Researcher: How does an antibody hold a site where hydrophobic helix surfaces lie among lysines, acidic groups and small polar side chains? The target is a Staphylococcus protein with a ribosomal protein eL8/eL30/eS12/Gadd45 domain.

Target sequence: MTKEQIFNFLGLAMRARKVKVGESVLISEIKKRNIKLVILSTDASDNAKKNIKNKCDTYHVPFRVFGTRVELGQSLGKEERVNVGVTDSGFSKKLMSMIDEYCKE

Starting antibody Fv: VH: EVQLVQSGAEVKKPGSSVKVSCKASGGIFSDYTYSWVRQAPGQGLEWMGAIFFALGKINYAQKFQGRVTITADESTSTAYMELSSLRSEDTAVYYCARDLKNSDALAYWGQGTLVTVSS VL: NFMLTQPHSVSESPGKTVTISCTRSSGKIGHYFIQWYQQRPGSAPTTVIYEDDKRPSGVPDRFSGSIDSSSNSASLTISGLKTEDEADYYCQSFDYDILISIFGGGTKLTVL

The two are predicted to dock like this:
């Protein structure tokens, strides 16, 4: 499992309109129970990581740290992104499985 | 409320085609994936293909590639499945099914359309 | 492509527990969700388990689903069997990589 494969699959989720970006949008959608997975960049500030992680814990949303802001942004065809929310259960399951497999190495 | 209402039973001759309709209500039609699943008498469920609106794609099981055409009319919220070059082994109940939004589960099923192929 | 293999039939007495297996032939079962459908004679299928272990509203909690990564299989467990549970049961999985859905061959449950 490579980083490129994971970013390509995240890009597919974006084209399928199953991705939300932006901290305030993401927190709002988490509260609505619409987010099935949060991916936070490895280079996010400690404060940003803590804020999002606490919301995910409160609302029982799976959370992963993966990719830099540049890498996440590029996978979505966008500028830098600190955080990404996935709204589809199937995309979320596959992404978590891919990330966890990658991180085992 | 979510309903999938299919067209009525059909009797067809070998070599002909059949087109089954599936009118959907409840929610926005193009928010969902619509699958076609058939079941021959005494047999299991067999996925034929689906229209994936979110991806702008239609995909078919390899067994049916070249004989099945899946289409949709968003203005009437209706999905269609057409099976050509019918044979007796195509005698089956044909179901349409809709997923849950943002999930893979085929949560809602039409009542089924019996297609009988006989001479 | 992959296959989902189920036993052809299972039987058990009312009040007892039955487990129906679903084994994936290739690819890791944990990468994809498994759904379970119940079909009574003459009726369309209905969902009893989705996303591995979730029950739709109205499905009794005596229906449960599980995944066993070591055997690459899923299981549907029905406890407190009732005669109304007599039906055909199908597992199903969708593969996002190839955009294909596959059903298992089905299991006829007899409640004796």
């Amino acid at each position: 499992m490579t980083k490129e494969q994971i970013f390509n699959f995240l890009g597919l989720a974006m084209r399928a309109r199953k991705v939300k970006v932006g901290e305030s949008v993401l927190i709002s959608e988490i509260k609505k129970r619409n987010i099935k997975l949060v991916i936070l960049s490895t280079d996010a500030s400690d404060n940003a990581k803590k804020n999002i992680k606490n919301k995910c814990d409160t609302y029982h949303v799976p959370f992963r740290v993966f990719g830099t802001r540049v890498e996440l942004g590029q996978s979505l065809g966008k500028e830098e992104r600190v955080n990404v929310g996935v709204t589809d259960s199937g995309f979320s399951k596959k992404l978590m499985s891919m990330i966890d497999e990658y991180c085992k190495e | 409320e979510v309903q999938l209402v299919q067209s009525g039973a059909e009797v067809k001759k070998p070599g002909s085609s059949v087109k089954v309709s599936c009118k959907a209500s409840g929610g926005i039609f193009s928010d969902y994936t619509y699958s076609w699943v058939r079941q021959a008498p005494g047999q299991g469920l067999e996925w034929m293909g689906a229209i994936f609106f979110a991806l702008g794609k239609i995909n078919y099981a390899q067994k049916f590639q070249g004989r099945v055409t899946i289409t949709a009319d968003e203005s009437t919220s209706t999905a269609y499945m057409e099976l050509s070059s019918l044979r007796s082994e195509d005698t089956a109940v044909y179901y349409c099914a809709r997923d849950l939004k943002n999930s893979d589960a085929l949560a809602y099923w039409g009542q089924g359309t019996l297609v009988t192929v006989s001479s | 492509n992959f296959m989902l293999t189920q036993p052809h039939s299972v039987s058990e007495s009312p009040g007892k527990t039955v487990t129906i297996s679903c084994t994936r032939s290739s690819g890791k079962i944990g990468h994809y969700f498994i759904q379970w459908y119940q079909q009574r004679p003459g009726s369309a299928p209905t969902t009893v388990i989705y996303e591995d272990d979730k029950r739709p509203s109205g499905v009794p909690d005596r229906f449960s689903g599980s995944i066993d990564s070591s055997s690459n299989s899923a299981s549907l467990t029905i406890s407190g069997l009732k005669t109304e549970d007599e039906a055909d049961y199908y597992c199903q999985s969708f593969d996002y990589d190839i955009l294909i859905s596959i059903f298992g061959g089905g299991t006829k449950l007899t409640v004796l």

Modeller: The structures and binding effects here are all predicted, not measured. Numbering is sequential along each chain, and each mutant is built on and compared with the template, the best design so far.

Researcher: Give a verdict on light E51->V: tighter, looser or the same?

Modeller: Far looser, by prediction. The glutamate hydrogen-bonds to target S89, which valine's short hydrocarbon side chain cannot do. The mutant has no reliable modelled pose, so blaming that bond is an inference. The starting design remains the template.

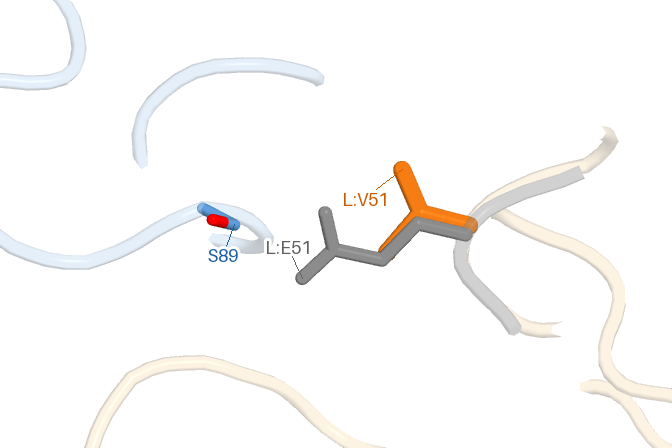
Light E51->V is laid onto the template's pose beside target S89, with the old side chain gray, the new one orange and the target blue. In every panel, a dashed line is a polar contact in that particular model; the discussion ignores those that don't recur across predictions.

Researcher: Any binding benefit from light H31->K?

Modeller: None, it's a large predicted liability. Histidine rests against target S97 and hydrogen-bonds to it, whereas the mutant cannot be placed with confidence. Trading a ring for a flexible positive charge near target K93 and K94 may be the trouble.

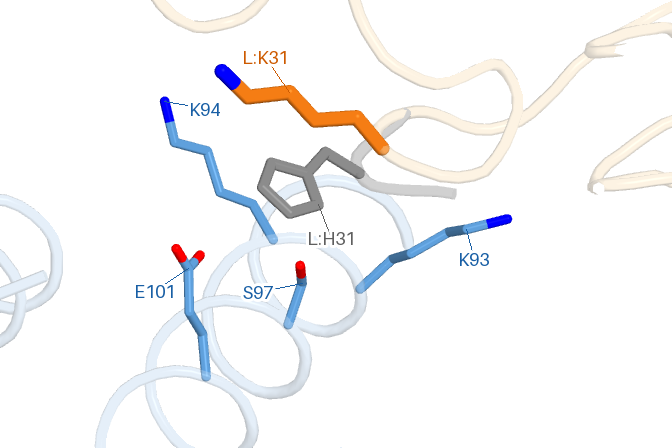
Light H31->K is shown with target K93, K94, S97 and E101.

Researcher: Is binding lost with heavy N102->H?

Modeller: Yes, predicted binding declines sharply. This CDR-H3 asparagine hydrogen-bonds to target K18, lies against target T87 and D88, and bonds backbone to backbone with target S89. No dependable pose emerges for histidine, whose larger ring probably fits these loops poorly.

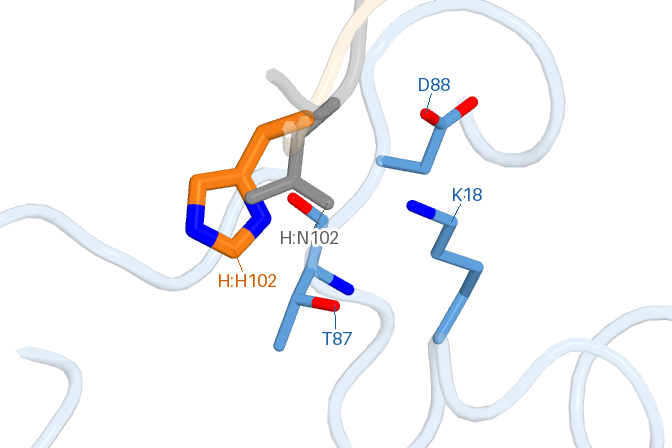
Heavy N102->H is shown with target K18, T87 and D88.

Researcher: What's the verdict on heavy A54->V with light E51->S?

Modeller: Much looser in the prediction. In the template, heavy A54 touches target A16 and light E51 bonds to target S89. The mutant's placement is uncertain. Valine may crowd the first contact and serine may fall short of the second, but their effects can't be separated.

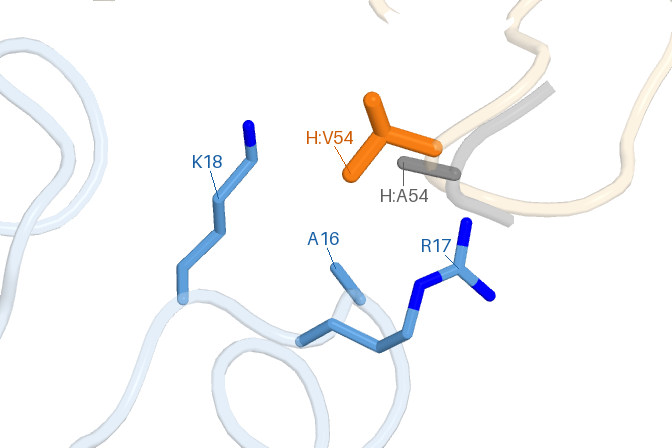
Heavy A54->V is laid onto the template's pose near target A16, R17 and K18.

Researcher: Does light H31->Y bring any benefit?

Modeller: Yes, a predicted benefit, and this mutant becomes the template. Tyrosine gives up histidine's hydrogen bond to target S97 but still lies against that residue, while also contacting target K94 and hydrogen-bonding to target E101. Its longer reach along the helix seems to outweigh both that loss and heavy N102 losing contact with target D88.

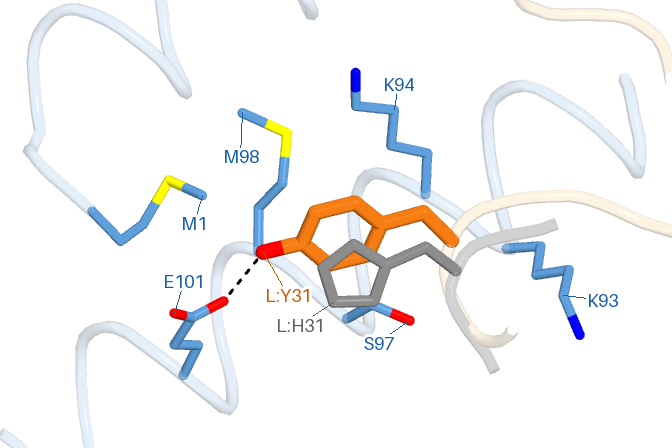
Light H31->Y is shown with target M1, K93, K94, S97, M98 and E101.

Researcher: Is binding lost with light Y31->N plus light D97->N?

Modeller: Yes, it's expected to fall steeply, and no trustworthy pose remains. Asparagine probably can't match tyrosine's coverage of target K94 and S97 or its reach to target E101. The other edit removes the charge behind a salt bridge to target K94. Either could be responsible.

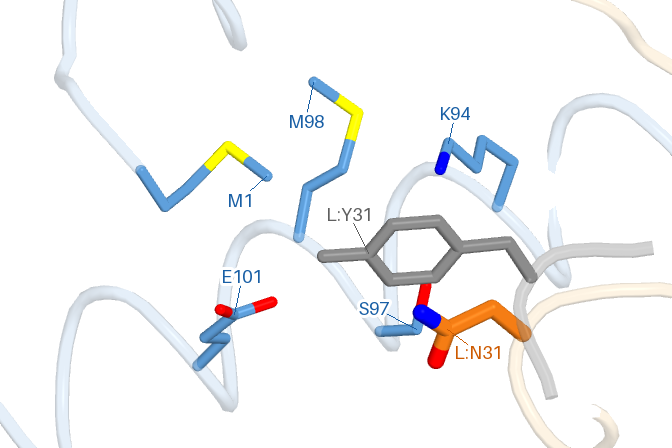
Light Y31->N is shown with target M1, K94, S97, M98 and E101.

Researcher: Tighter, looser or the same with light Y96->F?

Modeller: Looser, as modelled, so tyrosine stays. Both rings nestle against target F9, G90 and F91, but phenylalanine lacks the hydroxyl that bonds to target D88. That bond appears to matter, even though light Y31 gains contact with target M1 and light Y32 gains a backbone hydrogen bond to target K93.

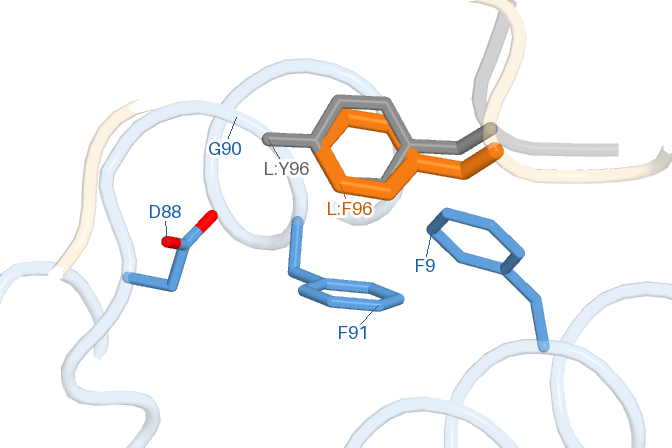
Light Y96->F is shown with target F9, D88, G90 and F91.

Researcher: Any benefit from pairing light E51->N with light D97->W?

Modeller: None, the pair is a severe predicted liability. It removes the carboxylates that engage target S89 and K94, and tryptophan adds bulk that may not fit. Without a credible pose, neither edit can be singled out.

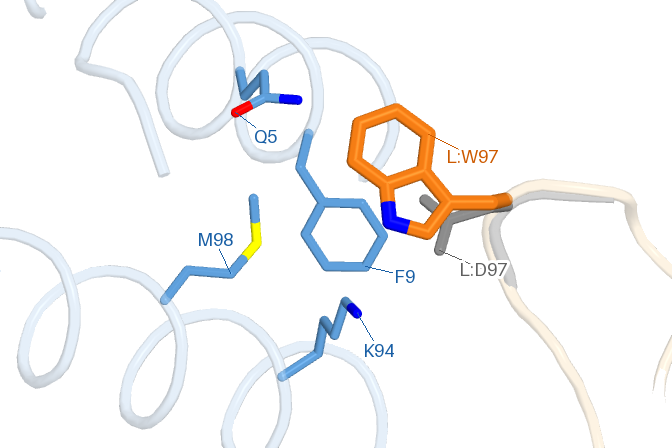
Light D97->W is shown with target Q5, F9, K94 and M98.

Researcher: Is binding lost with light E51->Y?

Modeller: Yes, computed binding drops greatly, leaving the new contacts unresolved. Tyrosine can form hydrogen bonds, yet it fails here as valine does, and serine and asparagine also fare badly in paired edits. I infer that bonding to target S89 depends on glutamate's reach, its charge or both.

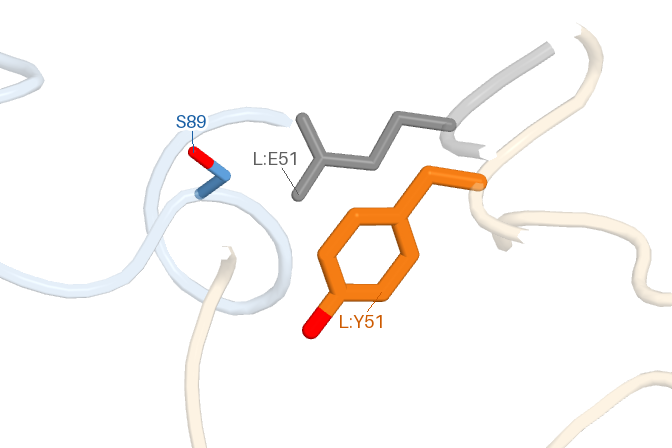
Light E51->Y is shown with target S89.

Researcher: What's your verdict on heavy A105->L?

Modeller: Tighter, by prediction, and the edit joins the template. Neither residue makes lasting contact with the target, though light D97 now touches target F9. Leucine might steady CDR-H3 from within the antibody, but direct contacts don't explain the gain.

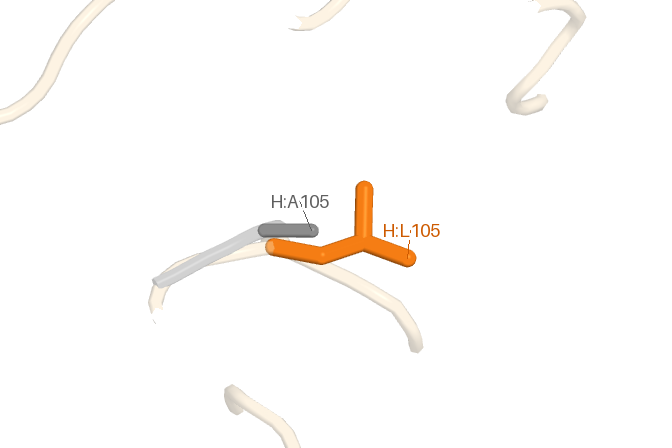
Heavy A105->L is shown with no target residue close enough to draw.

Researcher: Any binding benefit from light I34->V?

Modeller: No benefit and no harm to speak of in the prediction, so isoleucine stays. Both side chains are branched and hydrophobic, and neither consistently meets the target. Light D97 loses its contact with target F9, which suggests that contact alone counts for little.

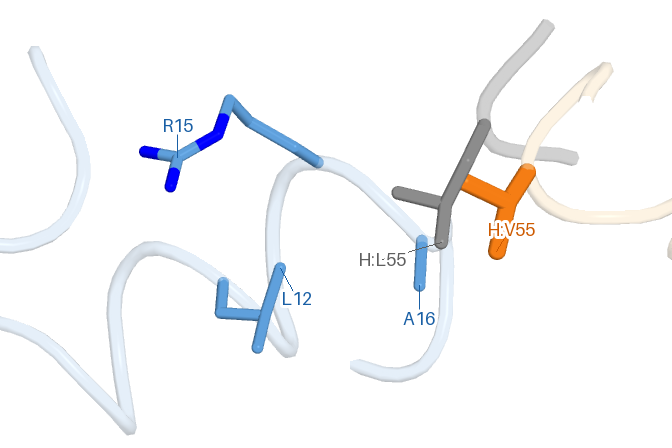
Heavy L55->V is shown with target L12, R15 and A16.

Researcher: On that same template, what about heavy L55->V with heavy S103->D?

Modeller: Predicted binding declines sharply, and the pose becomes unreliable. Heavy L55 leans on target A16, which the shorter valine may not reach. Heavy S103 only grazes target D88 and S89, and aspartate there could repel target D88. Either edit may contribute, and the template keeps heavy L55 and S103 along with light I34.

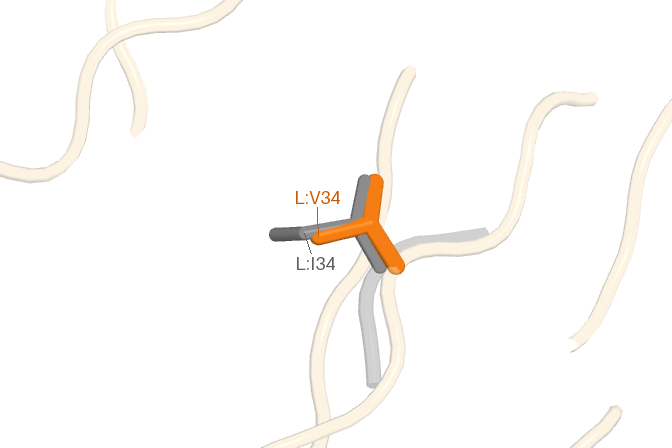
Light I34->V is shown with no target residue close enough to draw.

Researcher: Tighter, looser or the same with light G30->D?

Modeller: About the same, as modelled. Glycine just brushes target K93 and S97, while aspartate shows a backbone hydrogen bond to target S97. The added charge finds no clear partner, and the template keeps glycine.

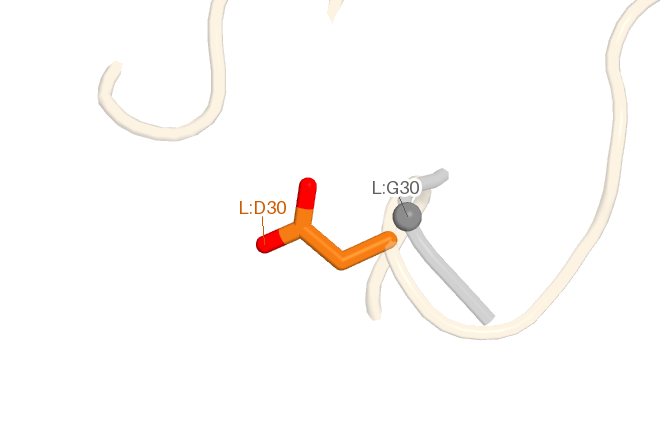
Light G30->D is shown with no target residue close enough to draw.

Researcher: Does light D97->H offer any benefit?

Modeller: None, it's a major predicted liability. Aspartate touches target F9 and forms a salt bridge with target K94, while the histidine mutant has no convincing pose. Histidine is bulkier and lacks the negative charge, so this lone edit supports a role for the salt bridge.

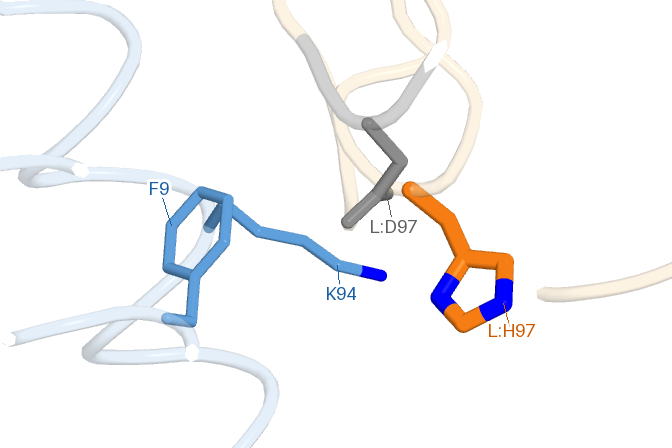
Light D97->H is shown with target F9 and K94.

Researcher: Is binding lost with heavy D99->N plus light F33->N?

Modeller: No, predicted binding is gained, and both edits enter the template. Light F33 lies across target S89, G90 and K93, whereas asparagine hydrogen-bonds to target S89. Heavy position 99 sheds a charge but has no stable target contact before or after.

Nearby, light Y31 reaches target M1, and light Y32 trades its packing and hydrogen bond with target K94 for a backbone bond to target K93. Heavy N102's backbone bond to target S89 drops out in this comparison, though it appears in the model of the finished complex. Neither edit can take the credit alone.

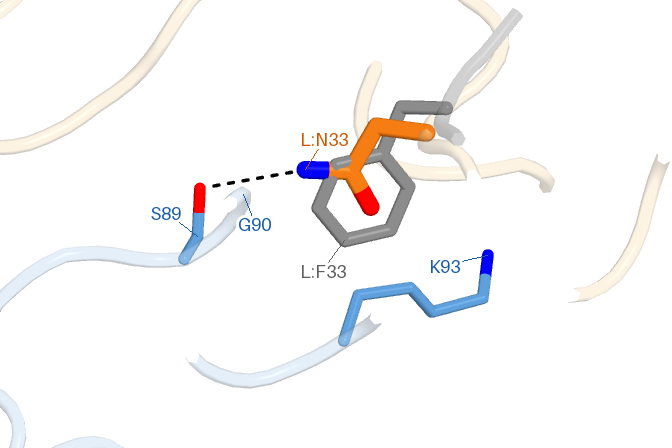
Light F33->N is shown with target S89, G90 and K93.

Researcher: Which design ranks best overall?

Modeller: The one carrying light H31->Y, light F33->N, heavy D99->N and heavy A105->L. Its predicted binding is far better than the starting design's, and its interface is modelled with confidence.

Its sequence: VH: EVQLVQSGAEVKKPGSSVKVSCKASGGIFSDYTYSWVRQAPGQGLEWMGAIFFALGKINYAQKFQGRVTITADESTSTAYMELSSLRSEDTAVYYCARNLKNSDLLAYWGQGTLVTVSS VL: NFMLTQPHSVSESPGKTVTISCTRSSGKIGYYNIQWYQQRPGSAPTTVIYEDDKRPSGVPDRFSGSIDSSSNSASLTISGLKTEDEADYYCQSFDYDILISIFGGGTKLTVL

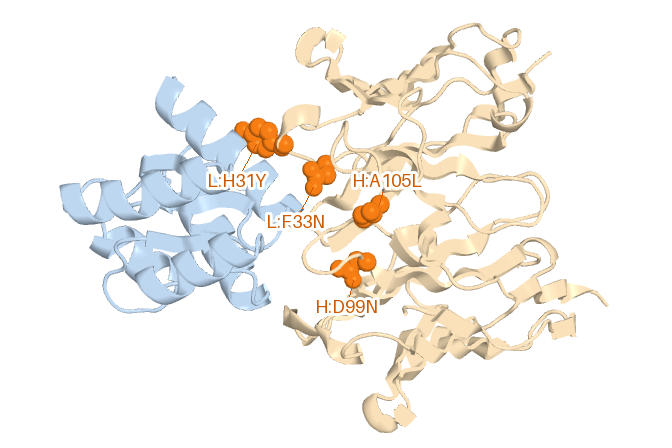
The whole complex is shown with the target pale blue, the binder pale orange and the side chains that differ from the start as orange spheres.

Researcher: What does this target want from a binder?

Modeller: The predictions favor acidic side chains at light E51 and D97, facing target S89 and K94. They favor tyrosine at light 31 and 96, where the rings cover helix surface and the hydroxyls can reach target E101 and D88. Compact, polar heavy N102 suits the loops around target K18 and T87. Leucine helps at heavy 105, apparently indirectly, and asparagines at heavy 99 and light 33 help as a pair.

They argue against replacing either light-chain acid, placing lysine at light 31 or histidine at heavy 102, and removing light Y96's hydroxyl. Keeping heavy A54 and L55 against target A16, and heavy S103 uncharged, also looks prudent, though that evidence comes only from paired edits.